Nanobody binding to a helical face of a Marinomonas Hpt domain protein

The site on this Hpt domain protein from Marinomonas posed a problem of mixed chemistry. Its helices presented leucines and other nonpolar side chains alongside acidic residues, histidines and small polar groups. A binder had to cover the nonpolar surface without stripping water from polar atoms that it could not supply with new partners.

Target sequence: MIDHAHLDSLIQLLGKDTINTIRLEFVDDSNEKMAQLMQAWEKRDHQELRQVSHSLKSASLNMAMQVFAKQCQLIETAATQHSEQGMQAIIDGLPAIHQASLDELEAYFL

Starting nanobody sequence: EVQLVESGGGLVQPGGSLRLSCAASGFTLISNFMSWVRQAPGKGLEWIGRIELLDNKDYNPSLQSLVTISRDNSKNTLYLQMNSLRAEDTATYYCARNDRFGDDMEYWGQGTTVTVSS

Structure prediction before any mutation:
Amino acid sequence: MIDHAHLDSLIQLLGKDTINTIRLEFVDDSNEKMAQLMQAWEKRDHQELRQVSHSLKSASLNMAMQVFAKQCQLIETAATQHSEQGMQAIIDGLPAIHQASLDELEAYFL
Amino acid sequence: EVQLVESGGGLVQPGGSLRLSCAASGFTLISNFMSWVRQAPGKGLEWIGRIELLDNKDYNPSLQSLVTISRDNSKNTLYLQMNSLRAEDTATYYCARNDRFGDDMEYWGQGTTVTVSS
């Protein structure tokens, strides 16, 4: 779930306490964006879906959540193309990947 | 106090190149998402791109071939390299510090003006 080399680089550069503080803020931010993403999909608002998935992808890459960020990229690409093919399956699996990624990230700081 | 000071603007001919600088103080560039934004005369703000943690970059697709964002962490300075400039690239160029996750721009410089004209 997590790019350990990226996370190690961040910790080496900024310190473990700093990265953990950013992680806790990311938990709240990413939960809000997940809700926005689900709402945009429910409305089939492709512009909003593209915007929120792009934002969530960027934030997640910077927190080393490469697997979750890949899912966000797939959603962003599909929304940009106004394609709904396969989208429901990606969105149905997204909460589990999100939570598993947050759990792995948290364990890094225990 | 957070401060951002842009420089390097001026008159350039079509097809020319220009590098803008943004000197940052009051915070460390390497730990922050930073954006470049421009505003053409009489137009709204247009986001150019963002440099993120560990130098990941995200560009406005319509400008991606024109621009490169970089930074020199030892000088705490952000750069915008622009190539193959056209008259429509005439604008005031701003650097900005984004919020923690890159959604909003919280702190802005005063801008530097680029004029592309023959």

Nothing was measured in the laboratory; all structures and binding outcomes were computed predictions. Residues are numbered sequentially along each chain, not by an antibody convention.

In the starting model, the binder's CDR1 lay against target Leu13, Leu14 and Asn62. CDR2 spanned from target His6 and Leu10 to His54 and Asn62, while CDR3 covered the target's stretch from Ile22 to Lys33. A script chose the substitutions, and each variant was built from and compared with the best design so far, called the working design.

1. When L53T+D58E was introduced into the starting design, predicted binding was weakened. Binder Leu53 had rested against target Leu10 and Asn62, with a backbone hydrogen bond to the latter, and binder Asp58 had hydrogen-bonded to target His54. The variant could not be placed reliably on the target, so the fate of these contacts was unknown. Neither substitution was kept.

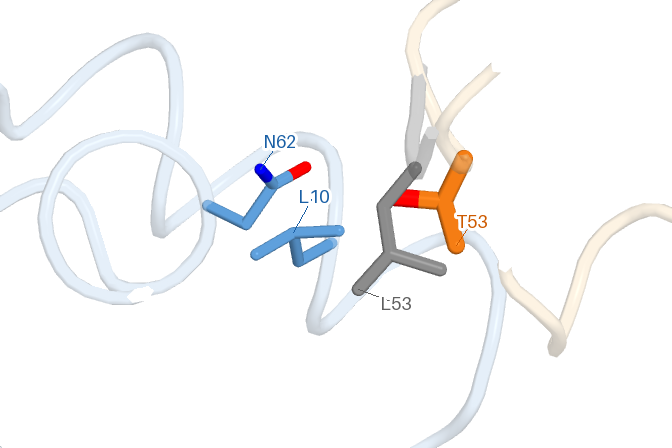
L53T overlaid on the earlier pose near target Leu10 and Asn62, with the old side chain gray, the new one orange and target residues blue. Throughout, dashed lines are the polar contacts of just the one model drawn; the text counts only contacts that most of the models share.

2. With N56L, the binder's modelled hold on the target tightened greatly. Asn56 in CDR2 had only grazed target His6 and Asn62, whereas leucine settled against target Leu61 and Asn62. Replacing a poorly engaged amide with a hydrocarbon probably buried more nonpolar surface. The gain came even though binder Arg100 lost its contacts with target Ile22 and Glu25, and this variant became the working design.

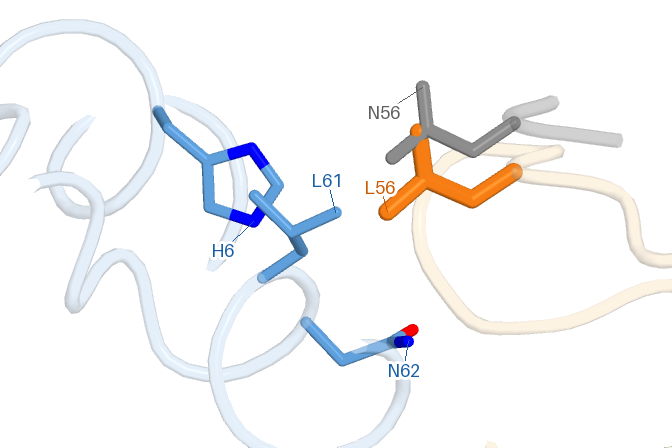
N56L beside target His6, Leu61 and Asn62.

3. The S31T+G102R variant's predicted affinity increased. Binder Thr31 touched target Leu14 as serine had. In CDR3, where Gly102 had made no lasting contact, arginine formed salt bridges with target Asp29 and Glu32. Binder Arg100 regained target Ile22 and Glu25, while binder Arg50 lost its hydrogen bond to target Ser58 and binder Leu54 left target Ser9. Charge pairing was a plausible explanation, though neither substitution was tested alone. Both were carried forward.

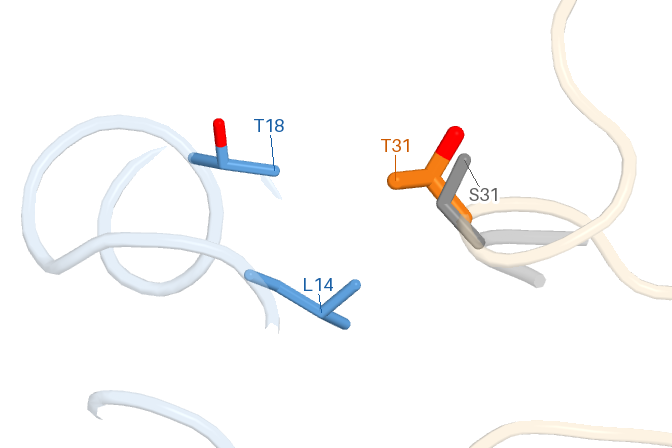
S31T beside target Leu14 and Thr18.

4. When L56Q+D58L was introduced into the working design, computed binding was greatly weakened. Binder Gln56 gave up the leucine's packing against target Leu61 and Asn62, merely brushing His6 and Asn62. Binder Leu58 could not reproduce the aspartate's hydrogen bond to target His54 and hardly reached it. Either loss could have mattered, and the pair was discarded.

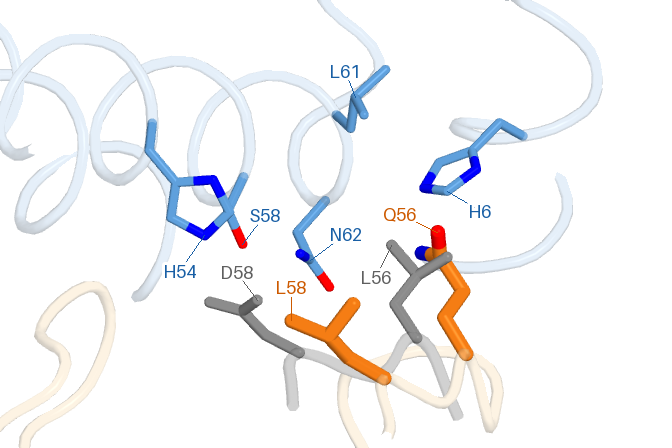
L56Q+D58L among target His6, His54, Ser58, Leu61 and Asn62.

5. With I30F+D58G, the predicted hold loosened sharply. Binder Ile30 had lain against target Leu13 and Leu14, but the bulkier phenylalanine kept only Leu14. Glycine at binder position 58 removed both the hydrogen bond and the packing with target His54. The cost could not be divided between the substitutions, and neither was retained.

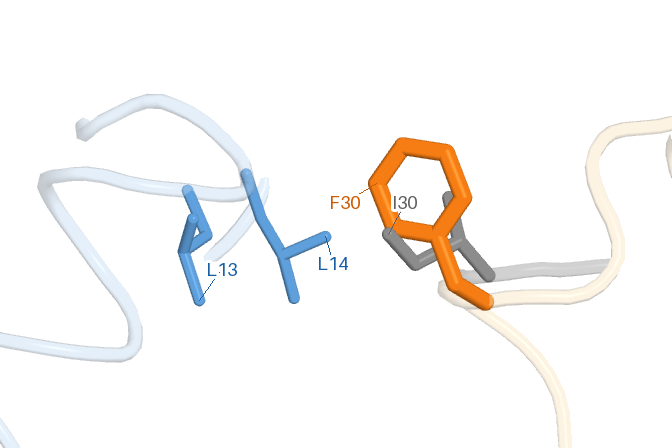
I30F beside target Leu13 and Leu14.

6. The R50P+F101I variant's expected affinity decreased steeply. Binder Arg50 had only skimmed target Ser58, but binder Phe101 had nestled among target Ile22, Glu25, Phe26, Asp29, Ala59 and Met63, its backbone hydrogen-bonded to Lys33. No dependable pose emerged. Isoleucine may have failed to fill the ring's space, or proline may have distorted the strand leading into CDR2. The working design stood.

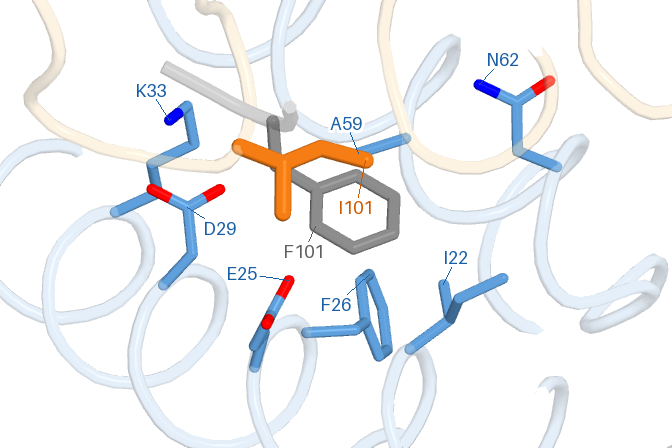
F101I among target Ile22, Glu25, Phe26, Asp29, Lys33, Ala59 and Asn62.

7. When I30V was introduced, predicted binding was left essentially unchanged. Valine, one carbon smaller, stayed against target Leu14 but lost Leu13, which suggested that this particular contact with Leu13 contributed little. The working design kept Ile30.

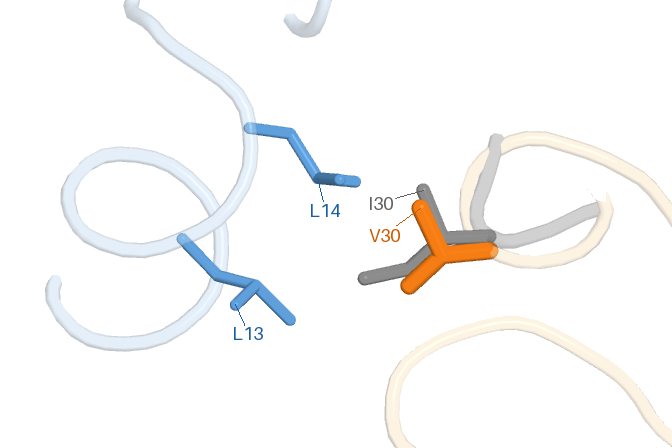
I30V beside target Leu13 and Leu14.

8. With F33Y+L54A, the modelled hold became much looser. Binder Tyr33 preserved the ring's contact with target Asn62 and added a hydrogen bond to it. Binder Ala54, however, scarcely reached target His6 and Leu10, which leucine had covered, and the neighbouring binder Leu53 also lost Leu10. Reduced packing seemed the likelier cause, although the tyrosine was not tested separately. Both substitutions were dropped.

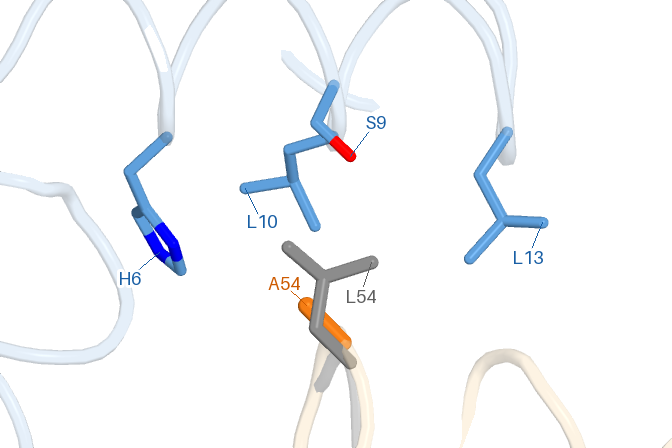
L54A near target His6, Ser9, Leu10 and Leu13.

9. The F33S+D103S variant's computed affinity fell greatly. Binder Phe33 had leaned on target Asn62, whereas binder Asp103 had no persistent partner in the working design. Removal of the aromatic ring was therefore the more obvious suspect, but the variant gave no trustworthy pose to support that reading. It was set aside.

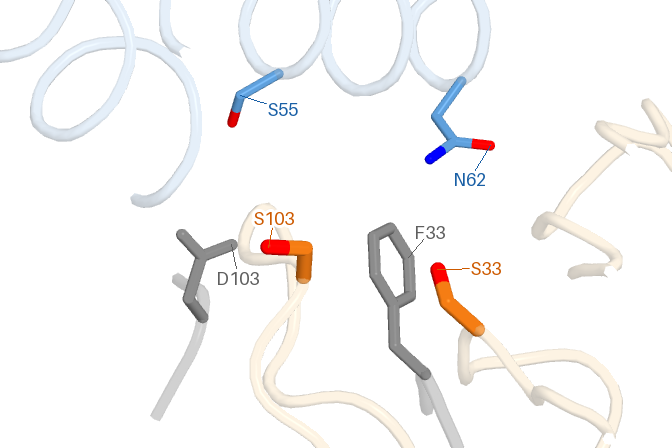
F33S+D103S near target Ser55 and Asn62.

10. When D104E was introduced, modelled binding stayed about the same. Neither aspartate nor glutamate at this CDR3 position engaged the target steadily, so lengthening the side chain while keeping its charge presumably altered little. The binder retained Asp104.

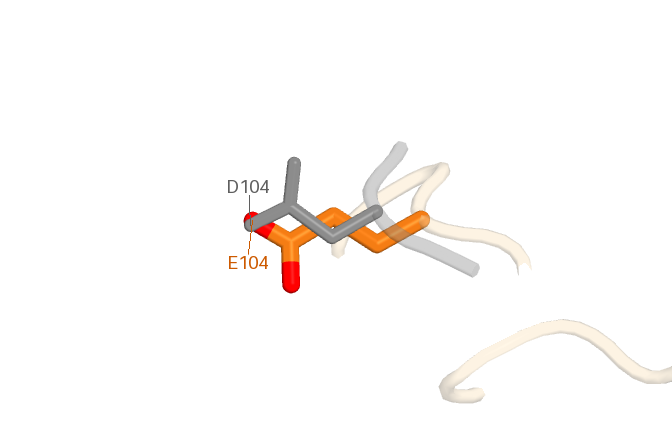
D104E, with no target residue close enough to be drawn.

11. With L53T+D58H, the expected hold loosened greatly. Binder Leu53 had been touching target Leu10, Ile22 and Asn62, and binder Asp58 had been paired with target His54. As in variant 1, which altered the same positions, the binder could not be positioned with confidence. Threonine's smaller nonpolar surface and the loss of aspartate were both possible causes. The working design was unchanged.

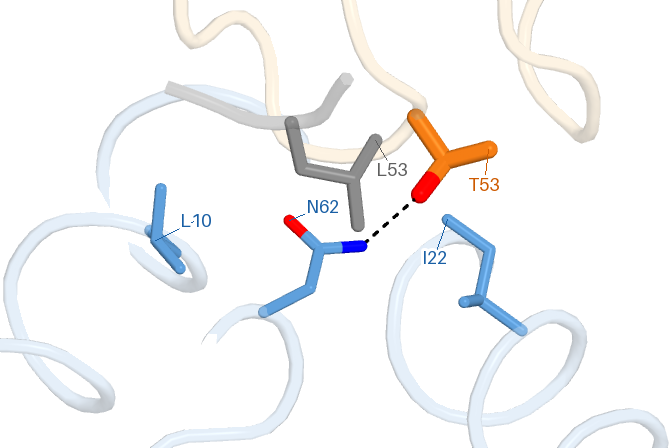
L53T near target Leu10, Ile22 and Asn62.

12. The I30V+L56I variant's predicted affinity decreased. Binder Val30 still met target Leu13 and Leu14, and binder Ile56 still met target Leu61 and Asn62, so the contacts did not explain the decline. Because I30V alone had been neutral in the same background, L56I was the likelier cause, perhaps because branching nearer the backbone fitted less well. The variant was not adopted.

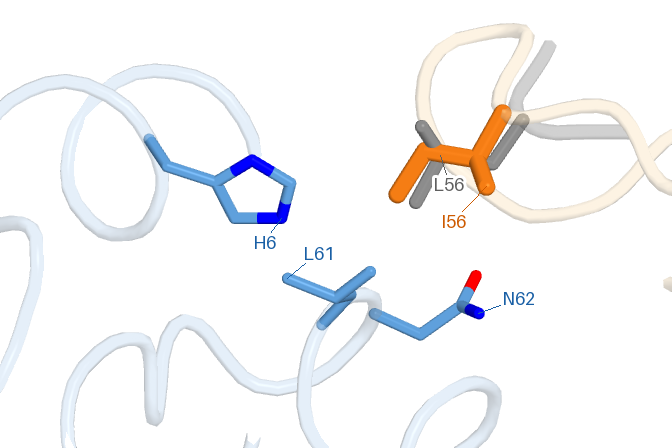
L56I beside target His6, Leu61 and Asn62.

13. When T31S+D99I was introduced, predicted binding was improved. Binder position 31 returned to serine and still touched target Leu14. Binder position 99 made no sustained target contact as either residue, and binder Glu52 lost a hydrogen bond to target Ser58. These contacts did not account for the gain, and an effect on the shape or charge of CDR3 remained a conjecture. This variant became the working design.

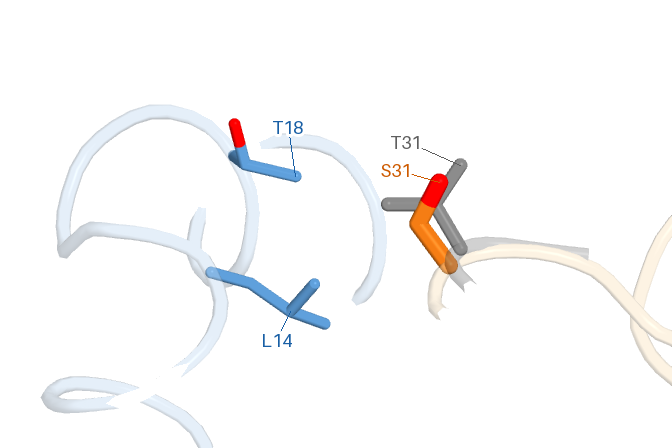
T31S beside target Leu14 and Thr18.

14. With S31H+L53H, the computed hold slackened severely. Binder His31 maintained contact with target Leu14. Binder His53 also lay against Leu14, abandoning target Leu10 and Asn62 along with the backbone hydrogen bond. Binder Leu56 and Asp58 lost their packing against target Leu61 and His54, respectively. CDR2 appeared to have been partly unseated, despite regained contacts with target Ser9 and Ser58. Neither histidine was kept.

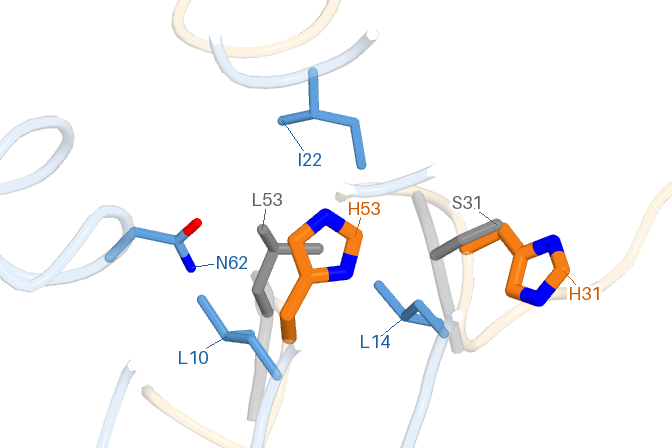
S31H+L53H among target Leu10, Leu14, Ile22 and Asn62.

15. The L56D variant's modelled affinity decreased. Like asparagine and glutamine before it, aspartate made only glancing contact with target His6 and Asn62 and did not cover Leu61. A restored hydrogen bond from binder Glu52 to target Ser58 did not compensate. This single substitution supported the inference that the position favored a nonpolar side chain, and binder Leu56 stayed.

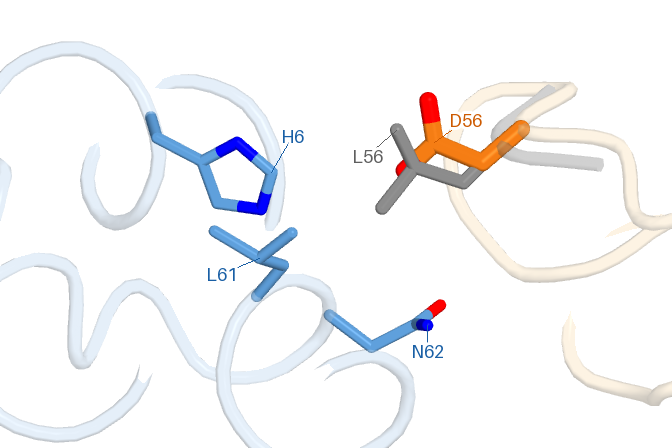
L56D beside target His6, Leu61 and Asn62.

16. When R100Y was introduced, predicted binding was greatly weakened. Tyrosine lay against target Ile22 as arginine had, but could not replace its salt bridge with target Glu25. Smaller shifts occurred in CDR2, where binder Leu53 traded packing against target Asn62 for Ile22. The result suggested that the positive charge mattered here, and the binder kept Arg100.

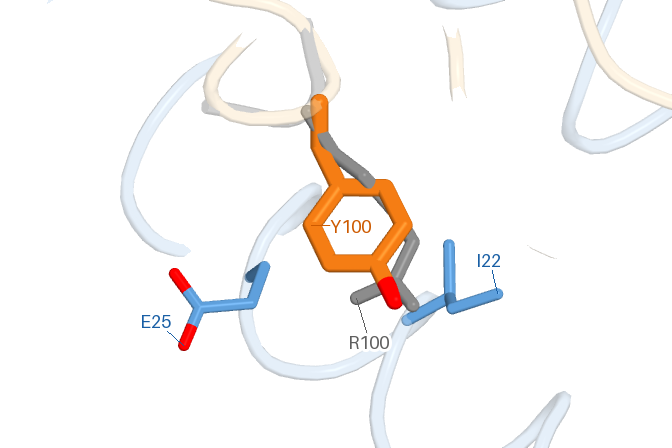
R100Y beside target Ile22 and Glu25.

17. With I30V+D104E, the expected hold was essentially unchanged. Binder Val30 covered target Leu13 and Leu14 as isoleucine had, binder Glu104 found no steady partner, and binder Leu54 picked up target Ser9. Substitutions that had been neutral separately were also neutral together, and they were not carried forward.

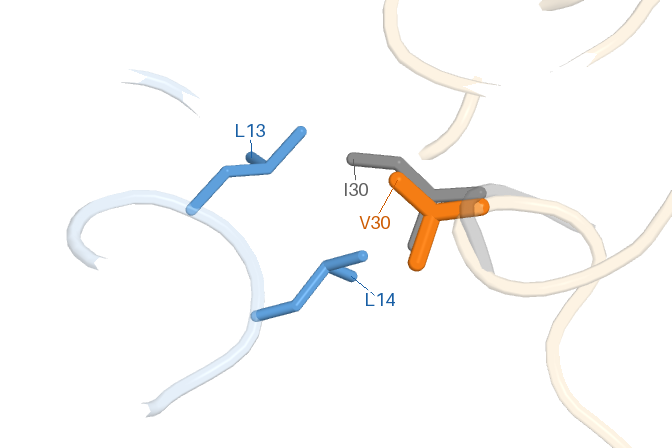
I30V near target Leu13 and Leu14.

18. The D58Q+F101R variant's predicted affinity dropped sharply. Binder Gln58 lost the aspartate's hold on target His54. Binder Arg101 formed a salt bridge with target Glu25 and touched Asp29, but gave up the ring's contacts with target Ile22, Phe26, Ala59 and Met63, and the nanobody adopted a different pose. The new charge pair apparently could not offset the combined losses. The variant was rejected.

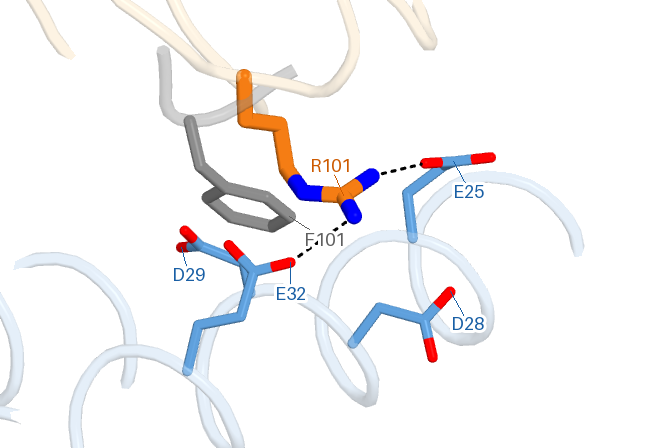
F101R near target Glu25, Asp28, Asp29 and Glu32, with the old binder overlaid on the new pose.

19. When F33D was introduced, computed binding became far weaker. Aspartate made no stable contact where the phenyl ring had rested against target Asn62, and binder Arg102 lost its salt bridge with target Glu32. Contacts gained with target Ser9 and Ser58 did not make up the difference. Loss of the ring, the added negative charge or both could have been responsible. Binder Phe33 was retained.

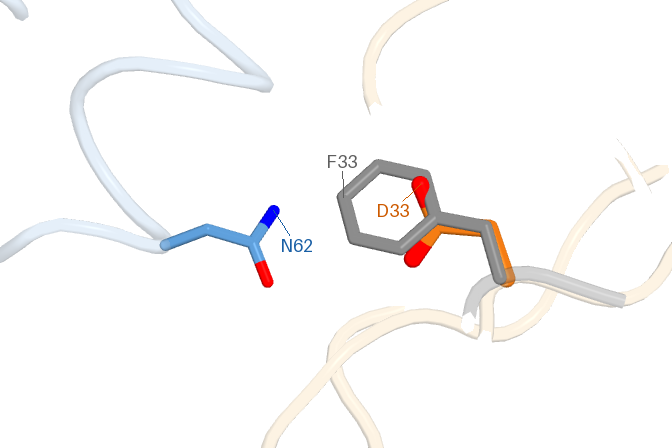
F33D beside target Asn62.

The best design overall was variant 13, which carried N56L+D99I+G102R relative to the start, position 31 having returned to serine. It was predicted to bind far better than the starting nanobody, and its interface was modelled with confidence.

Final nanobody sequence: EVQLVESGGGLVQPGGSLRLSCAASGFTLISNFMSWVRQAPGKGLEWIGRIELLDLKDYNPSLQSLVTISRDNSKNTLYLQMNSLRAEDTATYYCARNIRFRDDMEYWGQGTTVTVSS

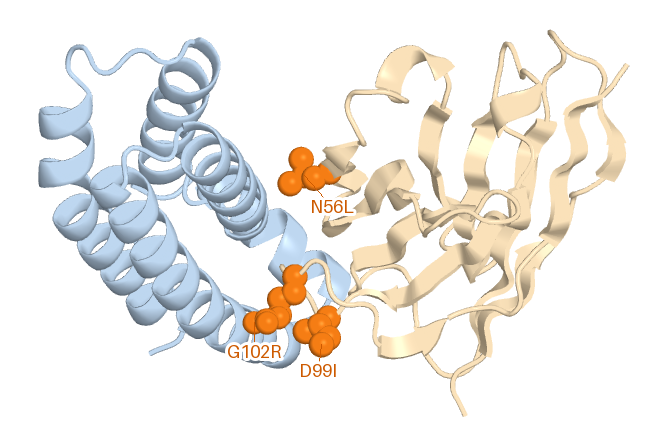
The final complex, with the target pale blue, the binder pale orange and the side chains that differ from the start shown as orange spheres.

Against this target, the predictions favored nonpolar cover around the target's Leu10, Leu61 and Asn62. The clearest case was leucine at binder position 56, where asparagine and aspartate did worse and even isoleucine appeared less suitable. Binder Phe33 against target Asn62 was much preferred to aspartate. Binder Leu53 and Leu54 completed this surface, and binder Phe101 supplied an aromatic ring among target Ile22, Phe26, Ala59 and Met63. Every variant replacing one of those three lost predicted affinity, though always with a second substitution present.

The predictions also favored positive charge in CDR3 opposite the target's acidic residues. Binder Arg100, paired with target Glu25, had the support of a single substitution, while binder Arg102, paired with target Glu32, was never isolated. In CDR2, Glu52 and the Leu53 backbone hydrogen-bonded to target Asn62, and Asp58 to target His54. That short acidic side chain seemed worth preserving, again on evidence from paired substitutions only.

Binder positions 30 and 104 tolerated conservative changes, and the role of Ile99 remained unexplained. The modelled outcomes argued against shrinking the CDR2 leucines or making them polar, replacing either interface phenylalanine with a small or charged residue, and giving up established packing for a new hydrogen bond or salt bridge.